Researcher: The target is a bacterial MoaD/ThiS family protein: MKIKVELKGFPIVSDVIGKKSLELDIDGRTLSDVIENLIGLYGTKVKEAFYDEKGRFDPIIQVALNGKTFVSPEEFGRPILQDGDTVAFLLLLAGG

The starting nanobody, numbered sequentially along the chain, is: EVQLVESGGGLVQAGGSLRLSCVASGIDFLPKYMAWYRQPPGNERDWVATIAEGYTKYADSVKGRFTVSRDNAKNTLYLQMNSLEPEDTATYYCWDYENEIWGQGTLVTVSS

Backbone model:
Amino acid sequence: MKIKVELKGFPIVSDVIGKKSLELDIDGRTLSDVIENLIGLYGTKVKEAFYDEKGRFDPIIQVALNGKTFVSPEEFGRPILQDGDTVAFLLLLAGG
Amino acid sequence: EVQLVESGGGLVQAGGSLRLSCVASGIDFLPKYMAWYRQPPGNERDWVATIAEGYTKYADSVKGRFTVSRDNAKNTLYLQMNSLEPEDTATYYCWDYENEIWGQGTLVTVSS
């Protein structure tokens, strides 16, 4: 299925990929499938940007689906995606 | 050029309420993703809320007290702040994820 990915305020990933949005062809229906596809395409720098050293999804990243709802890391394994969905990764701006 | 202007700050007693406005100019529509931040005196900016089209995610410290709303006809984002506490004293900023710009800020002072 085709999934659009947006990277908002997230230069550590968008610089690696060379763009702030892209379309993926994935063989799954979950957020985990999207993230694993990105890691497979662009390497461990993407993994290190999304996950801490303990393998937890970084809490300063918020994930939005179709600009309407937010998805928590506990839901990343659920098959909630549909063909043509947009997934946005929004980095919280750290206060210093 | 795109600009954000916050307003509605002021001095209020603990337990009181204020409504902040963030007016966007130079664009036809409010951006899909926006946020409210606040900077307490002498401290770093802290996240308050992230706003999508139909849903808002709040920091735990403001849940149940603060509410965000949008008026797309006026290109305005609102922050309704109830049950204010002295710890809510800060300059409040809106952030536009699409254009990557801050507003100028509006000061909220909550006295005991």
């Amino acid at each position: 299925m085709k999934i659009k990915v947006e990277l908002k305020g997230f230069p550590i990933v968008s610089d690696v990929i060379g763009k702030k949005s892209l379309e993926l062809d994935i063989d799954g229906r979950t957020l985990s499938d999207v993230i694993e596809n990105l890691i497979g395409l662009y390497g461990t720098k993407v993994k290190e940007a999304f996950y801490d050293e303990k393998g937890r999804f970084d809490p300063i990243i918020q994930v939005a689906l179709n600009g309407k709802t937010f998805v928590s890391p506990e839901e990343f394994g659920r098959p909630i995606l549909q063909d043509g969905d947009t997934v946005a990764f929004l980095l919280l701006l750290a206060g210093g | 050029e795109v600009q954000l202007v916050e307003s509605g700050g002021g001095l209020v007693q603990a337990g009181g309420s204020l409504r902040l406005s963030c007016v966007a100019s130079g664009i036809d529509f409010l951006p899909k993703y926006m946020a409210w931040y606040r900077q307490p005196p002498g401290n770093e900016r802290d996240w308050v809320a992230t706003i999508a089209e139909g849903y808002t995610k709040y920091a735990d410290s403001v849940k149940g007290r603060f509410t965000v709303s949008r008026d797309n006809a006026k290109n305005t984002l609102y922050l309704q702040m109830n049950s204010l506490e002295p710890e809510d004293t800060a300059t409040y900023y809106c952030w536009d994820y699409e254009n990557e710009i801050w507003g100028q800020g509006t000061l909220v002072t909550v006295s005991s």

Modeller: Every structure and binding outcome here comes from computation rather than experiment.

Researcher: Would swapping the starting design, our baseline, for Y33E/E53R/Y97W improve binding?

Modeller: No, a large setback is predicted. Binder Tyr33 in CDR1 and Tyr97 in CDR3 normally rest against target Lys8 and Leu90, while Glu53 in CDR2 makes a backbone hydrogen bond with target Gly67. The variant has no reliable pose, and no single mutation can be blamed.

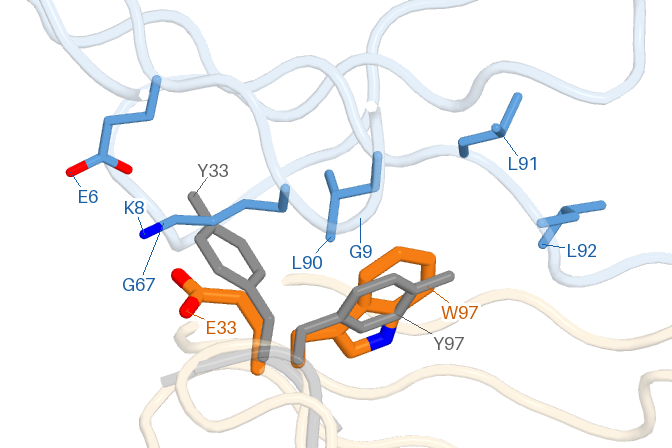
Y97W and Y33E overlaid on the earlier pose near target Lys8, Gly67 and Leu90, with old side chains gray, new ones orange and target residues blue. Throughout, dashed lines are the polar contacts of just the one model drawn; some don't hold up in repeat predictions, and the text doesn't count them.

Researcher: Does E100D give the target a stronger partner?

Modeller: No, a much weaker one is predicted. Glu100 in CDR3 forms a salt bridge with target Lys20, and with aspartate the complex cannot be placed confidently. The charge is unchanged, so the shorter reach may be responsible.

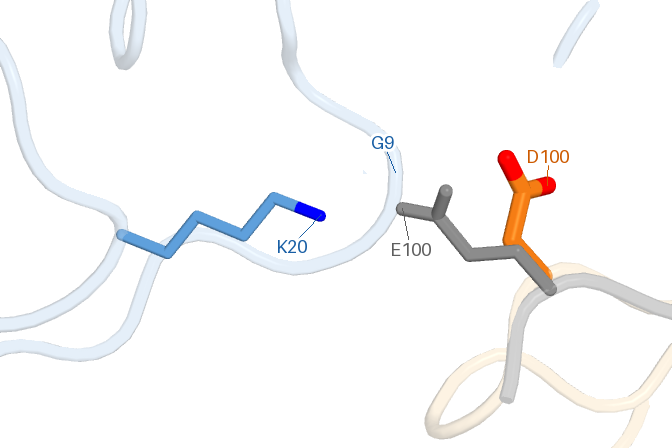
E100D beside target Gly9 and Lys20.

Researcher: Which binds more tightly, G54T or the baseline?

Modeller: Neither; they look equivalent in the predictions. Gly54 in CDR2 only grazes target Gly67 and Lys68, and threonine merely brushes Lys68. A side chain apparently fits here, but this one adds little.

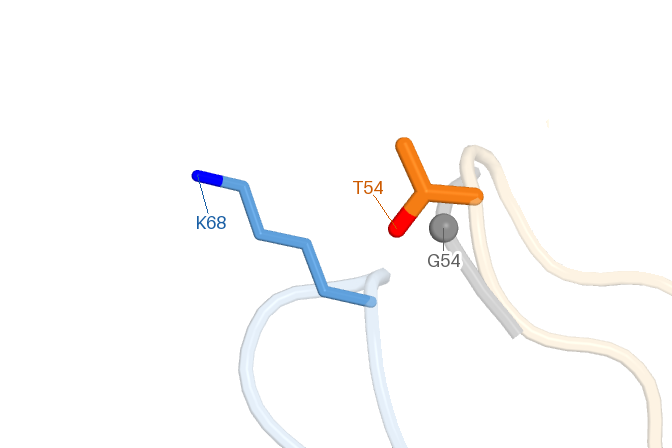
G54T beside target Lys68.

Researcher: Would switching to Y55Q be an improvement?

Modeller: Yes, a predicted improvement, and it becomes the baseline. Like the tyrosine, Gln55 in CDR2 bonds to the backbone of target Lys68 and lies against Phe70. It adds contact with target Thr69 and a hydrogen bond to Phe70's backbone, while binder Gly54 gains a backbone bond to Lys68. A slimmer polar residue may let the loop sit closer.

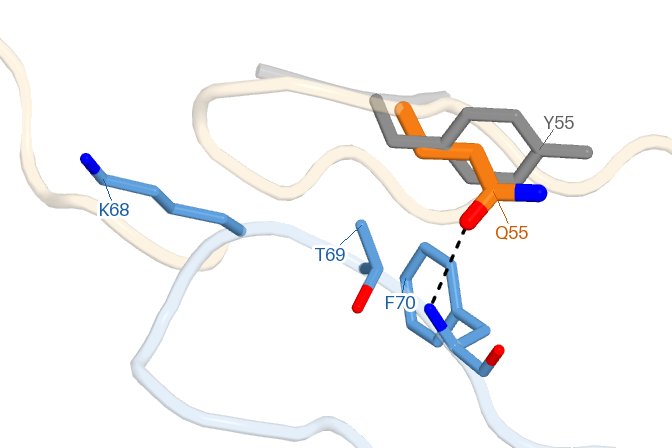
Y55Q with target Lys68, Thr69 and Phe70.

Researcher: Does E53P make a stronger partner?

Modeller: No, a far weaker one in the model. Proline has no backbone NH, and it touches target Gly67 without Glu53's hydrogen bond. Binder Gly54 shifts its backbone bond from target Lys68 to Gly67, binder Tyr33 loses its bond to Gly67, and binder Ala52 leaves Lys68. With these neighbours, the rearrangement seems costly.

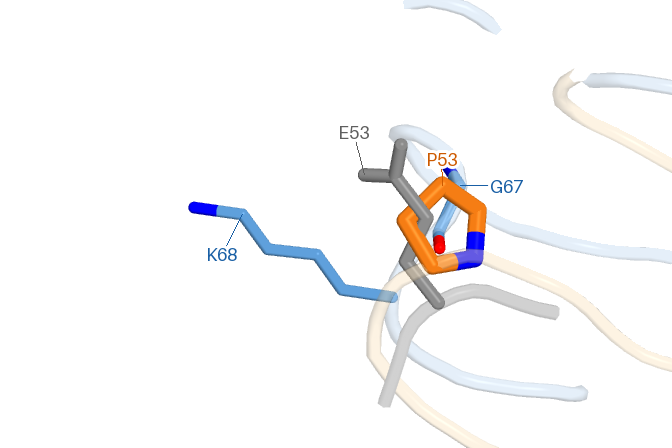
E53P with target Gly67 and Lys68.

Researcher: Compare G54E with the baseline: which binds more tightly?

Modeller: G54E is predicted to, so it carries forward. Glu54 keeps the backbone bond to target Lys68 and now packs against that residue, plausibly helped by opposite charges, though no salt bridge appears. Binder Glu53 also settles against target Gly67 and Lys68, and framework Arg45 gains a backbone bond to target Gly95.

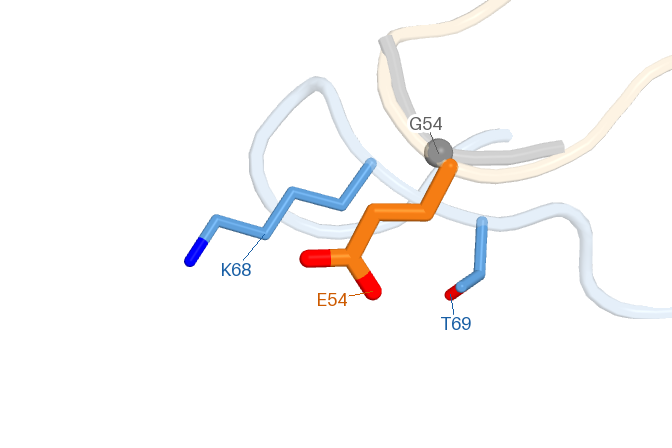
G54E with target Lys68 and Thr69.

Researcher: Would adopting A52G improve things?

Modeller: No, it is a large computed setback. Ala52 in CDR2 tucks against target Lys68 and Phe70, which glycine hardly reaches. Removing the methyl group probably leaves a gap and loosens the loop.

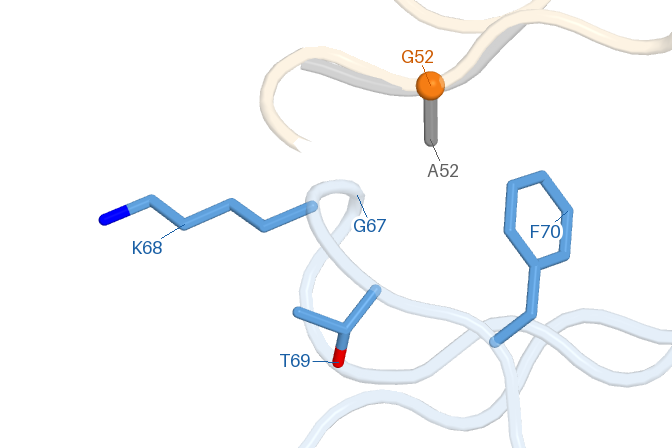
A52G with target Gly67, Lys68, Thr69 and Phe70.

Researcher: Is F29E/E53P/E54D a stronger partner?

Modeller: No, a weaker one is expected. Position 29 in CDR1 makes no lasting target contact either way. Pro53 and Asp54 still touch target Gly67 and Lys68 respectively, but both positions lose their backbone bonds, and binder Ala52 leaves Lys68. Those losses may explain the result, though this step cannot separate the mutations.

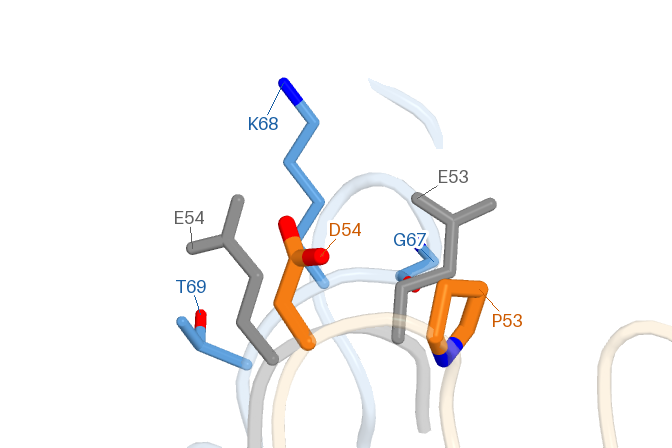
E54D and E53P with target Gly67, Lys68 and Thr69.

Researcher: Which holds the target more tightly, Y97S or the baseline?

Modeller: The baseline, by prediction. Binder Tyr97 spreads across target Lys8, Gly9, Leu90 and Leu91, and hydrogen-bonds to Leu91's backbone. Serine only skims Lys8 and Leu90, and binder Thr50 stops packing against target Gln62. Serine's hydroxyl seems a poor substitute without the ring's surface and reach.

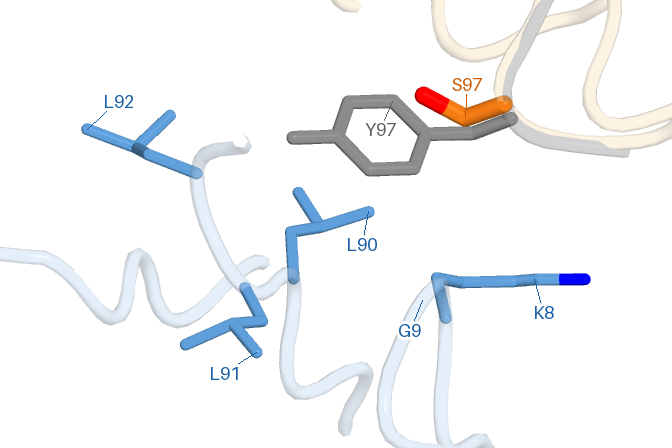
Y97S with target Lys8, Gly9, Leu90 and Leu91.

Researcher: Would moving to K32I be an improvement?

Modeller: No, the model calls it a lateral change, so the baseline stays. Lys32 in CDR1 gives up a salt bridge with target Glu6, and isoleucine leans on target Gly67 instead. Binder Arg45's backbone bond and Thr50's packing on target Gln62 also go. The salt bridge appears dispensable.

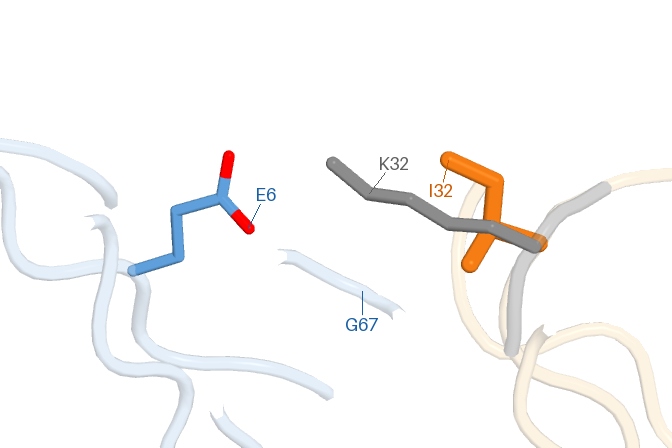
K32I with target Glu6 and Gly67.

Researcher: Does F29E/E53P/Q55T give the target a stronger partner?

Modeller: Yes, a stronger one is predicted, and all three mutations enter the baseline. Binder Glu29 makes no steady contact, Pro53 rests on target Gly67, and Thr55 trades glutamine's hydrogen bonds for packing along target Lys68, Thr69 and Phe70. Binder Glu54 now bonds to Gly67's backbone, Ala52 touches Gly67, and Glu98 packs on target Lys8, although binder Tyr33 and Arg45 lose backbone bonds.

Proline featured in two setbacks, so its effect seems to depend on its neighbours, here Glu54 and Thr55. The credit belongs to the combination.

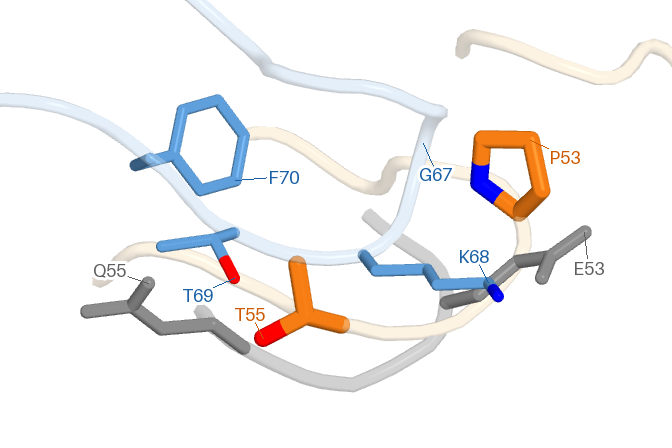
Q55T and E53P with target Gly67, Lys68, Thr69 and Phe70.

Researcher: Between W95A and the baseline, which binds more tightly?

Modeller: The baseline, by a wide predicted margin. Trp95 in CDR3 packs against target Leu93, whereas alanine touches Leu92 instead. Framework Tyr37 loses both its packing and its hydrogen bond with Leu93, and binder Tyr33 leaves target Lys8. New contacts elsewhere fail to compensate, suggesting that the large ring holds together an aromatic cradle for Leu93.

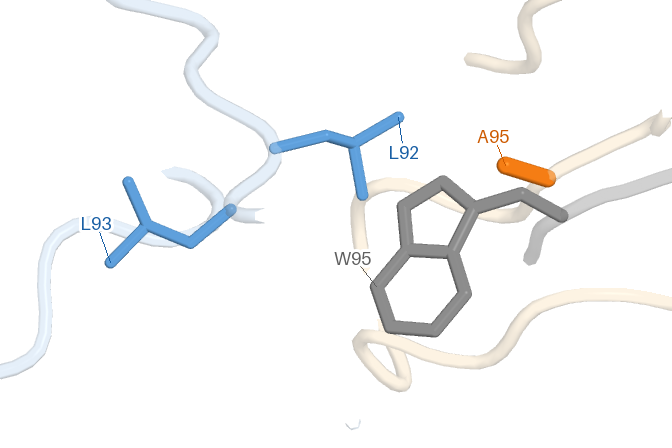
W95A with target Leu92 and Leu93.

Researcher: Would swapping in K57L improve the design?

Modeller: No, it is a sideways move in the model and is not kept. Lys57 in CDR2 lies against target Phe70, and leucine does likewise while also touching target Gln62. Either hydrocarbon chain seems adequate, with no need for the charge.

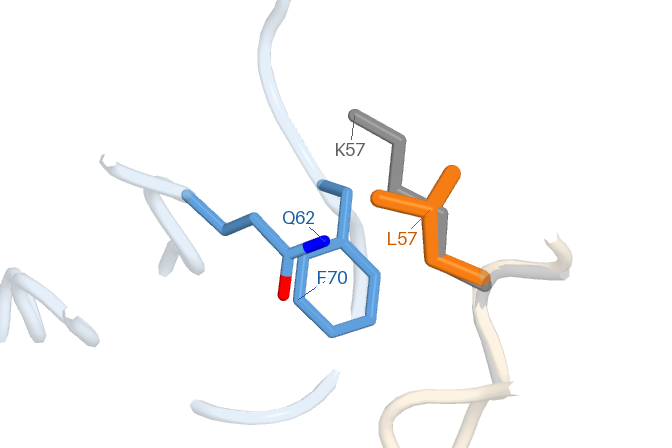
K57L with target Gln62 and Phe70.

Researcher: Is Y33L a stronger partner?

Modeller: No, it is predicted to be much weaker. Binder Tyr33 covers target Lys8, Ala88 and Leu90. Leucine keeps Leu90 but exchanges the others for Ala64 and Gly67, while binder Ala52, Pro53 and Glu54 lose their hold on Gly67. Hydrophobicity alone seems insufficient, and tyrosine's shape may also help position CDR2.

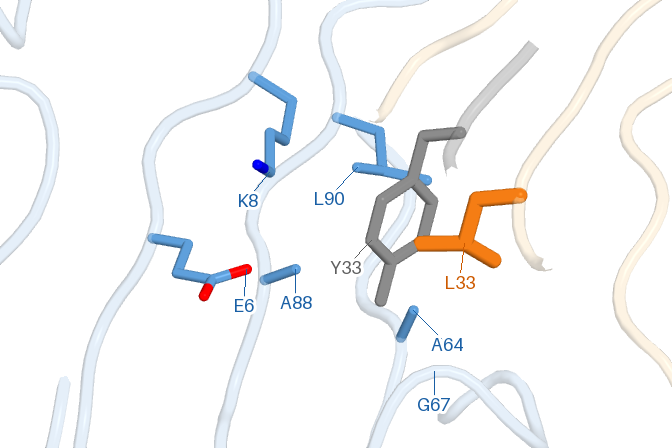
Y33L with target Lys8, Ala64, Gly67, Ala88 and Leu90.

Researcher: Compare Y33F/P53E/K57S with the baseline: which is tighter?

Modeller: The baseline is expected to be far tighter. Yet binder Phe33 keeps tyrosine's packing partners and adds target Ala64 and Gly67, Glu53 regains its backbone bond to Gly67, and Ser57 hydrogen-bonds to target Gln62. Binder Glu54 and Thr55 now bond to target Lys68's backbone. These contacts do not explain the drop, and the missing tyrosine hydroxyl cannot be singled out.

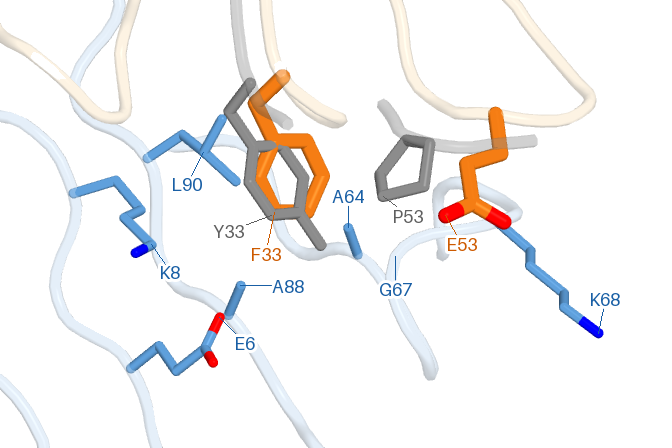
Y33F and P53E with target Lys8, Gly67, Lys68, Ala88 and Leu90.

Researcher: Would changing to K32A help?

Modeller: No, binding is predicted to stay about level, so the baseline stands. Binder Lys32 now scarcely meets target Glu6, and alanine makes no lasting contact. As with isoleucine, this position seems to contribute little.

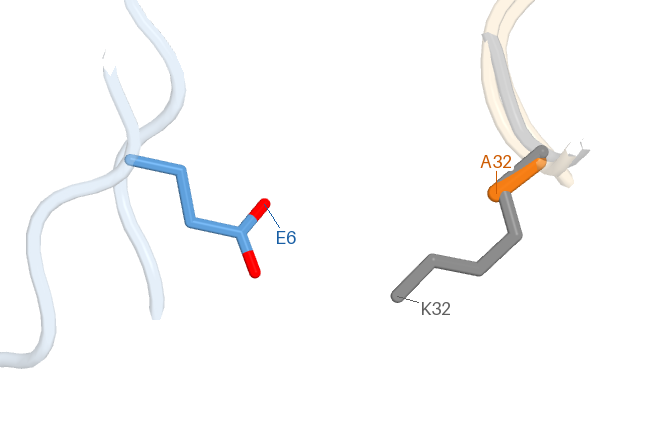
K32A near target Glu6.

Researcher: Does E29F/P53E/E54G make a stronger partner?

Modeller: No, a much weaker one is computed. Binder Phe29 has no steady contact, and Glu53 recovers its backbone bond to target Gly67. Gly54 loses both glutamate's bond to Gly67 and its packing on target Lys68. Only Y55T now differs from the start, so threonine alone seems unable to deliver the earlier gain.

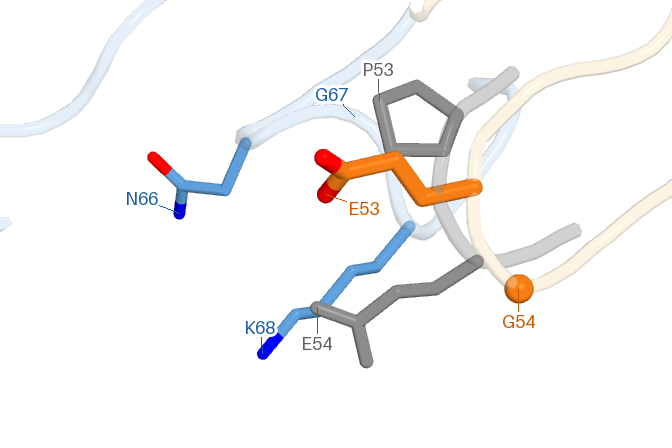
E54G and P53E with target Asn66, Gly67 and Lys68.

Researcher: Which design is best overall?

Modeller: The one carrying F29E/E53P/G54E/Y55T, which has a confidently modelled interface and is predicted to bind far better than the start: EVQLVESGGGLVQAGGSLRLSCVASGIDELPKYMAWYRQPPGNERDWVATIAPETTKYADSVKGRFTVSRDNAKNTLYLQMNSLEPEDTATYYCWDYENEIWGQGTLVTVSS

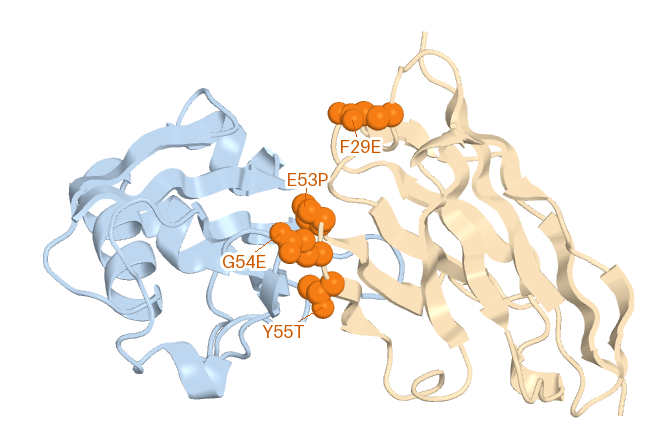
The whole final complex, with the target pale blue, the binder pale orange and side chains that differ from the start as orange spheres.

Researcher: What does this target want from a binder?

Modeller: The predictions favor aromatic side chains against its hydrophobic residues. Binder Tyr33 and Tyr97 cover target Lys8 and Leu90, while Trp95, Tyr37 and Trp102 surround target Leu93. They also favor glutamate's reach at binder position 100 for target Lys20. Binder Glu98 pairs with target Lys8, and Trp47 and Thr50 meet target Gln62, though these go untested.

Along the target from Gly67 to Phe70, they favor a snug CDR2, with Ala52's methyl group, glutamate at 54, and Pro53 and Thr55 as part of a set that includes Glu29. Binder positions 32 and 57 tolerate the single substitutions tried. The predictions argue against shrinking residues 33, 52, 95, 97 or 100, and against introducing Pro53 on its own.